The target is the PPIase FKBP-type domain of FK506-binding protein 2 from Candida glabrata.

Target sequence: GDMVSVHYTGSLAENGKVFDSSLRRNEPIQFKLGAGQVIAGWEQGITGMCLGEKRTLHIPPELAYGSRGAGGVIPPNAVLDFDVELVDIA

Starting minibinder sequence: MKTYEVYDIETGETFTAEELDADEDLIYIRAPEGYRLSNSRRRPKSLALAGLTRLPDGTLRAVAYGPGARAPESEDDFYSEVDVREQ

Folding the sequences together gives this model.
């Protein structure tokens, strides 16, 4: 239930192509952990992180955007890699 | 400072946006205050522009989306299609 702030860089596992980075946006994403605000792979992968901890998450499509993908940027059935850093717990 | 004129194809909204960062695949821009992605209740502070396709008239066609690995609010509310011109 905590509000967390996370820096991330997301890429397609198949080719390493970055599709988003909070660092390049100059802001972390803030969300309520456990509230369904982010894809399931993020909730599973970020739970239990300590403040300042970094992880690499390898997320199958079932825990990401599935067979639909996202706007042609994330293809159907894409496996995603995220480098994440927990930068704040409110 | 590099700026873009952005036209949201789905809402008809036009705005000028400051570039935050860019490479050959992605342009990151500051979203205007209160900007809303099509098919979404979200008010992102920044947008990533991806799928960059140069049209014959010089316009850049892209998909704009907000930050993070947000779970979808509905089946089709991840992004907006936009036309972009460099200033």
């Amino acid at each position: 239930g905590d509000m967390v702030s996370v820096h991330y860089t997301g890429s397609l596992a198949e080719n390493g192509k970055v599709f988003d980075s909070s660092l390049r946006r100059n802001e972390p994403i803030q969300f309520k952990l456990g509230a369904g605000q982010v894809i399931a792979g993020w909730e599973q992968g970020i739970t239990g992180m300590c403040l300042g901890e970094k992880r690499t998450l390898h997320i199958p499509p079932e825990l990401a955007y599935g067979s639909r993908g996202a706007g042609g940027v994330i293809p159907p059935n894409a496996v995603l890699d995220f480098d994440v850093e927990l930068v704040d717990i409110a | 400072m590099k700026t873009y004129e952005v036209y949201d194809i789905e809402t008809g909204e036009t705005f000028t946006a400051e570039e935050l960062d860019a490479d050959e695949d992605l342009i990151y821009i500051r979203a205007p205050e209160g900007y809303r992605l099509s098919n979404s209740r979200r008010r992102p502070k920044s947008l990533a522009l991806a799928g960059l396709t140069r049209l014959p008239d010089g316009t850049l066609r892209a998909v704009a989306y907000g930050p993070g690995a947000r779970a979808p609010e509905s089946e089709d509310d991840f992004y907006s299609e936009v036309d972009v011109r460099e200033q």

All structures and changes in binding described here are computed predictions, and none has been confirmed by measurement.

Against the target, the binder substitutions D25Y and L26I are predicted to make for a far worse binder. In the starting design, which remains the baseline, loop residue Asp25 forms a salt bridge with target Lys17, while Leu26 in strand 4 rests on target Val18 and Phe19. The variant has no reliable placement, so either the lost charge or the altered branching could be responsible.

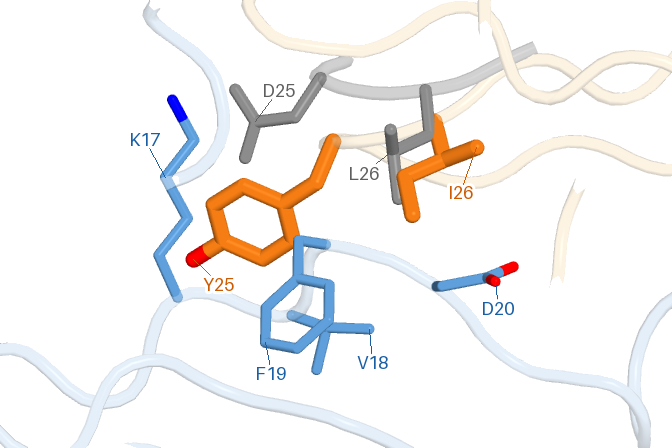
D25Y and L26I beside target Lys17, Val18 and Phe19, with old side chains gray, new ones orange and target residues blue. Only one of the repeated predictions is pictured each time, with dashes for its possible hydrogen bonds; the discussion ignores those that don't recur across predictions.

Per the model, A71R with Y79F probably leaves recognition of the target about the same. Binder Arg71 keeps alanine's backbone hydrogen bond with target Gln37 and adds a bond to the Val38 backbone. Binder Phe79 spreads from target Gly71 onto Ala70 and Val73, but binder Ala69 stops packing against target Ile39, perhaps offsetting these gains. The baseline stands.

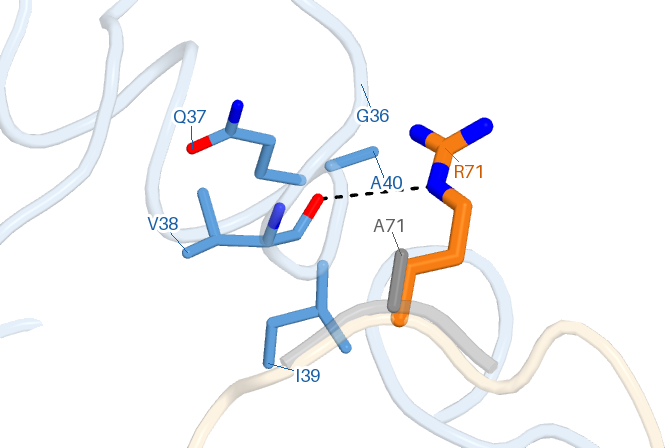
A71R alongside target Gln37, Val38 and Ile39.

Engagement of the target by the L26P, Y65L, R70E and Y79I variant is predicted to wane sharply, and it is dropped. The original residues all touch the target, at Val18, Asp20, Ile29 and Gly71 respectively. No dependable complex emerges. Proline may disrupt strand 4, but its effect cannot be separated from the others.

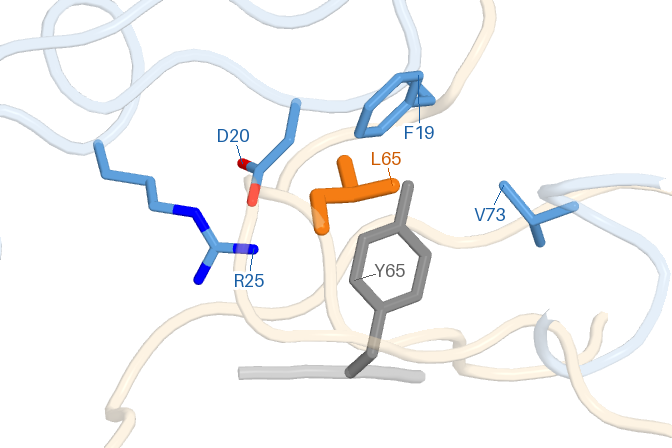
Y65L near target Phe19, Asp20 and Val73.

With D21E and A48G, the binder is expected to bind far less avidly, so neither is kept. Asp21 in binder strand 3 pairs with target Arg24, whereas Ala48 in strand 5 only grazes the target. The variant's position is uncertain, though glutamate may misplace the charge, or glycine may loosen the strand.

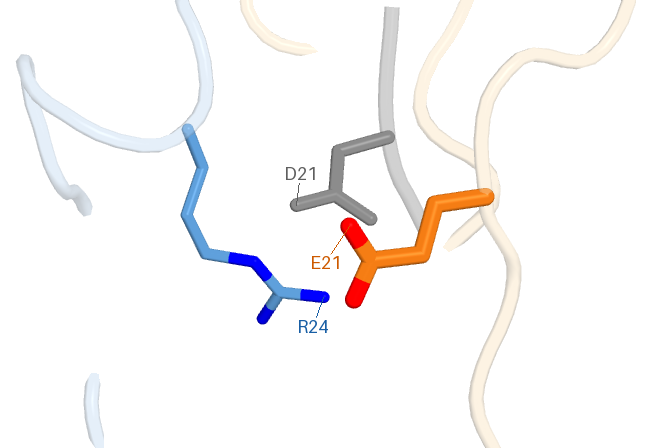
D21E next to target Arg24.

Together, L20V, S46P, A69P and F78L make for a far worse predicted binder and are discarded. In the baseline, binder Ser46 and Ala69 use their backbones to hydrogen-bond with target Arg25 and Ile39, respectively. Proline lacks an amide hydrogen and constrains the chain, which could disturb both bonds, although no trustworthy structure shows this.

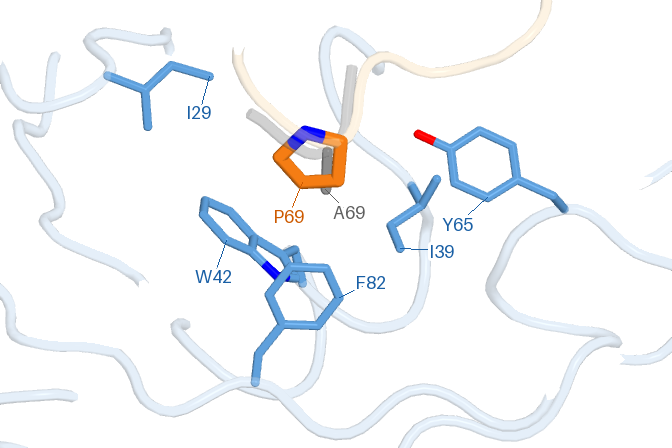
A69P among target Ile39, Trp42 and Phe82.

According to the model, combining L20I, L26E, Y28R and F78N greatly impairs recognition, and the baseline is unchanged. In binder strand 4, Leu26 covers target Val18 and Phe19, while Tyr28 lies against target Arg24 and Arg25. No clear binding mode results, plausibly because glutamate would face a hydrophobic patch and arginine would face like charges.

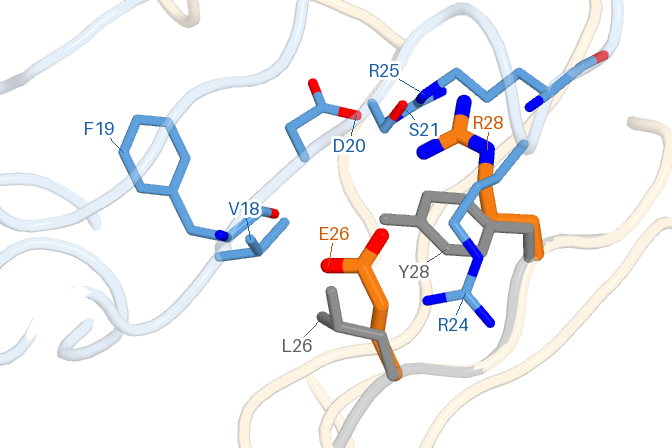
L26E and Y28R with target Val18, Phe19, Arg24 and Arg25.

Predicted engagement by the S46Y and G66Y variant falls steeply, and the pair is set aside. Binder Tyr46 gains a hydrogen bond to target Glu27 but gives up serine's bonds to target Arg25. Binder Tyr66 loses glycine's backbone bond to the same arginine and makes no lasting contact. Bulky rings may crowd the polar network around Arg25.

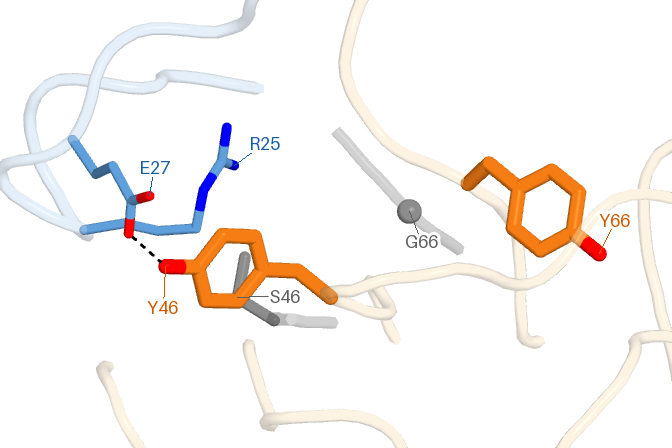
S46Y and G66Y beside target Arg25 and Glu27.

With D21G, D23T, S46Y and L47K, the binder is computed to bind much less avidly, and none is retained. Binder Asp21 and Asp23 both form salt bridges with target Arg24, which neutral replacements cannot supply. The binder shifts, bringing its Thr23 against target Asp20 and its Tyr46 away from target Arg25. Lost charge pairing is one likely contributor.

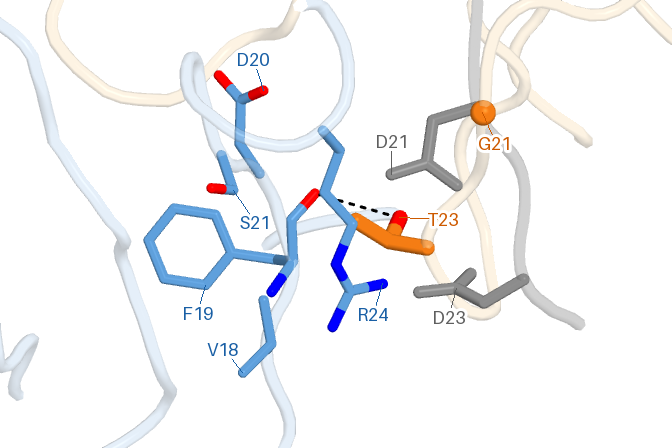
D21G and D23T near target Asp20, Ser21 and Arg24.

Against the target, P67S and R70Y make for a better predicted binder, which becomes the baseline. In this binder loop, Ser67 exchanges proline's contact with target Arg25 for a hydrogen bond to target Tyr8. Binder Tyr70 loses arginine's bond to the target Gln30 backbone but still lies against Ile29, and the binder Gly68 backbone switches from target Tyr8 to target Tyr65. A less constrained loop and a ring beside isoleucine may both help.

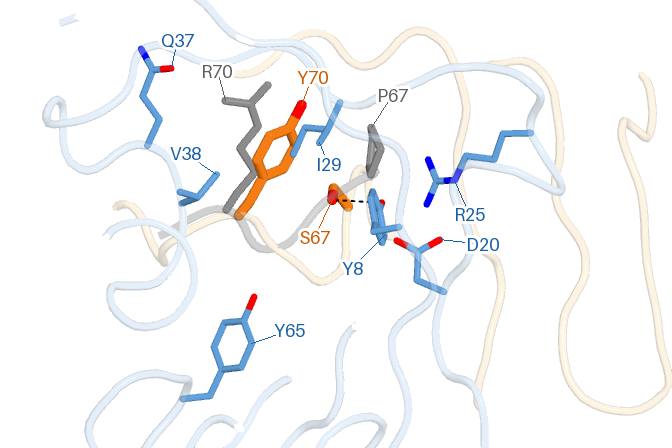
P67S and R70Y with target Tyr8, Ile29 and Tyr65.

Per the model, Y65V with D76N severely impairs recognition, so the pair is not adopted. Binder Tyr65 in strand 7 hydrogen-bonds to the target Phe19 backbone and contacts Asp20 and Val73, whereas valine makes only a backbone bond to target Arg25. Binder position 76 has no stable contact in either form, making the lost tyrosine the likelier cause.

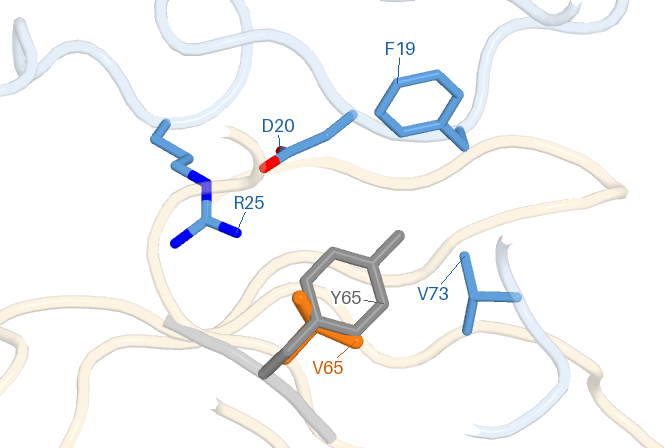
Y65V near target Phe19, Asp20, Arg25 and Val73.

When A71R and Y79F are applied to the current baseline, predicted engagement intensifies, and both are carried forward. Binder Arg71 preserves alanine's contacts with target Gln37 and Val38 and also reaches Gly36. Binder Phe79 keeps target Gly71 but loses Ala70. Since this pair was neutral earlier, its benefit appears to depend on Ser67 and Tyr70 in the binder loop.

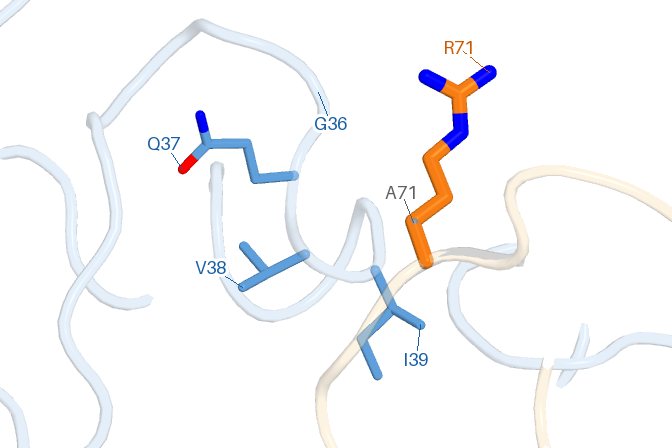
A71R alongside target Gly36, Gln37 and Val38.

With K45M and Y70E, the modelled binder may well bind less avidly, and the baseline stays. Binder Met45 touches target Glu27 as lysine does, though without a complementary charge. Binder Glu70 keeps the backbone bond to target Tyr65 but loses contact with Ile29, suggesting that a carboxylate suits this hydrophobic neighbor poorly.

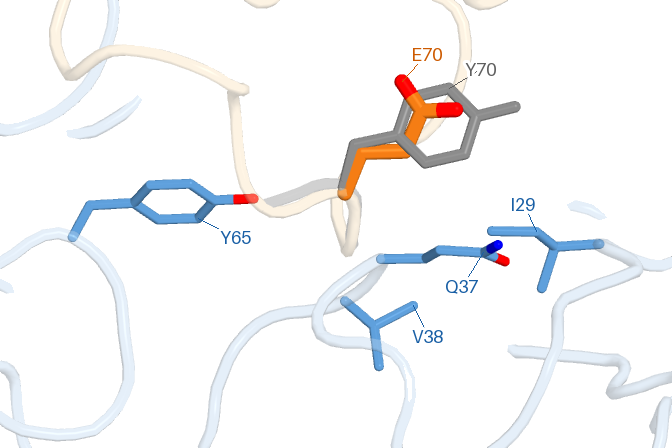
Y70E beside target Ile29 and Tyr65.

In combination, L37P, G68S, D77N and F78H are predicted to make for a better binder, and all four enter the baseline. Binder Ser68 retains glycine's backbone bonds to target Asp20 and Tyr65, while adding a hydrogen bond to Asp20 and packing against it and Phe19. Binder His78 largely gives up phenylalanine's contacts with target Tyr65 and Ala70, and binder positions 37 and 77 make no persistent contact. The small serine hydroxyl offers a plausible explanation, but it is not tested alone.

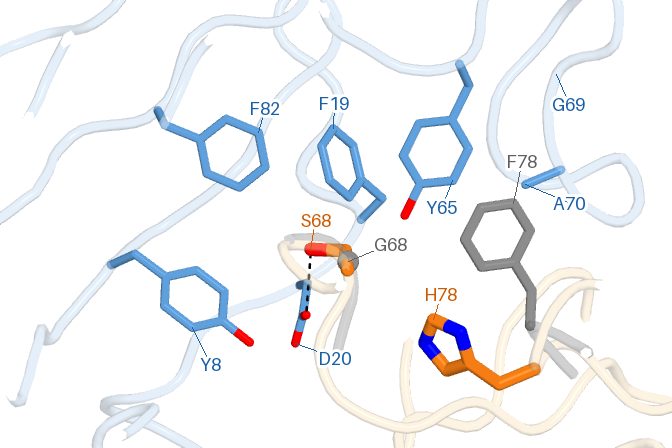
G68S and F78H with target Phe19, Asp20, Tyr65 and Ala70.

The model indicates that A69Y with R71I greatly impairs recognition, and both are rejected. Binder Ala69 sits against target Trp42 and pairs its backbone with Ile39, while binder Arg71 bonds to the target Gly36 and Gln37 backbones. The variant cannot be placed with confidence. Tyrosine may overfill alanine's site, and isoleucine offers no side-chain hydrogen bond.

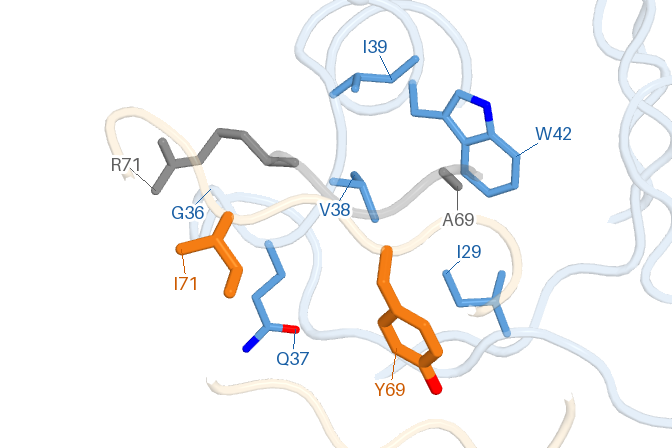
A69Y and R71I among target Gly36, Gln37, Ile39 and Trp42.

Engagement by the A48Y and Y65L variant is expected to wane markedly, leaving the baseline in place. Binder Tyr48 reaches target Asp20, Ser21 and Arg25, but binder Tyr28 loses its bond to Ser21 and contacts with target Arg24 diminish. Binder Leu65 retains only the contact with target Val73. A new ring nearby apparently cannot replace the one in strand 7.

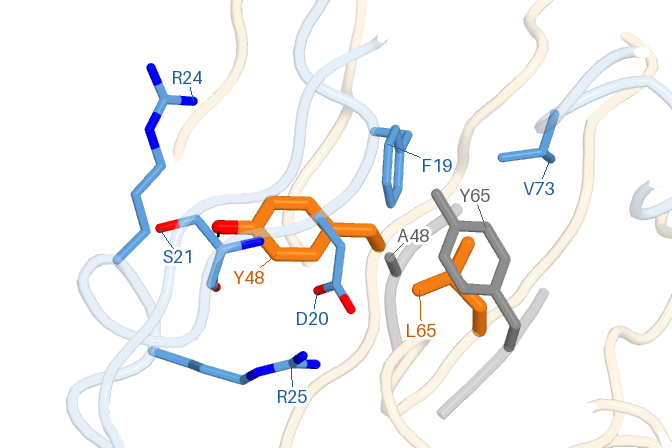
A48Y and Y65L near target Asp20, Ser21, Arg25 and Val73.

With S46Y and A69W, the binder is predicted to bind far less avidly, and neither is kept. Binder Ser46 hydrogen-bonds to target Arg25 and Glu27, and binder Ala69 fits against target Trp42. No convincing complex is obtained, consistent with either site lacking room for a large aromatic group.

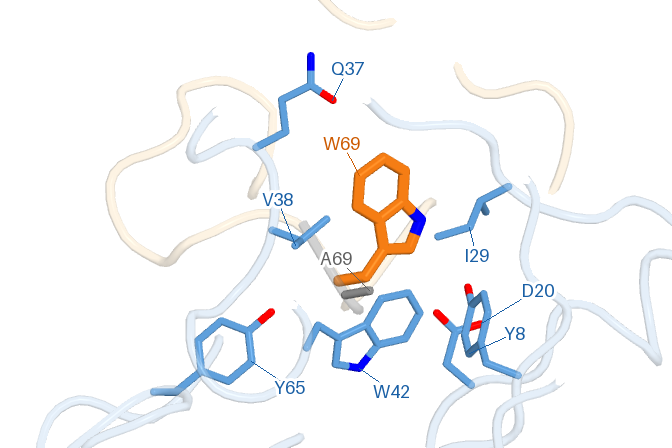
A69W among target Ile29, Val38, Trp42 and Tyr65.

The best design overall carries L37P, P67S, G68S, R70Y, A71R, D77N, F78H and Y79F. It is predicted to bind far better than the starting design, with a confidently modelled interface.

Final sequence: MKTYEVYDIETGETFTAEELDADEDLIYIRAPEGYRPSNSRRRPKSLALAGLTRLPDGTLRAVAYGSSAYRPESEDNHFSEVDVREQ

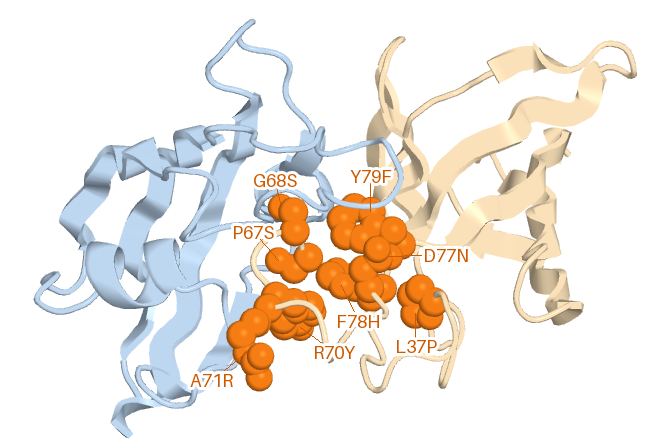
The final complex, with the target pale blue, the binder pale orange and side chains that differ from the start as orange spheres.

The predictions favor a binder whose loop at positions 67 to 71 makes backbone hydrogen bonds to target Asp20, Gln37, Ile39 and Tyr65. Within it, they favor small polar serines at 67 and 68, alanine at 69 against target Trp42, tyrosine at 70 against target Ile29, and, in that setting, arginine at 71. On the binder's strands, the preferred designs keep tyrosines at 28 and 65 for both packing and hydrogen bonding, and leucine at 26 over target Val18 and Phe19. They also keep aspartates at 21 and 23 opposite target Arg24, and serine at 46 beside target Arg25.

The predictions disfavor bulky rings at binder positions 46, 66 and 69, proline at 26, 46 and 69, glutamate at 26 and 70, and aliphatic replacements for binder Tyr65. Because every variant combines substitutions, these preferences are inferences about individual positions, and their value may change with the surrounding sequence.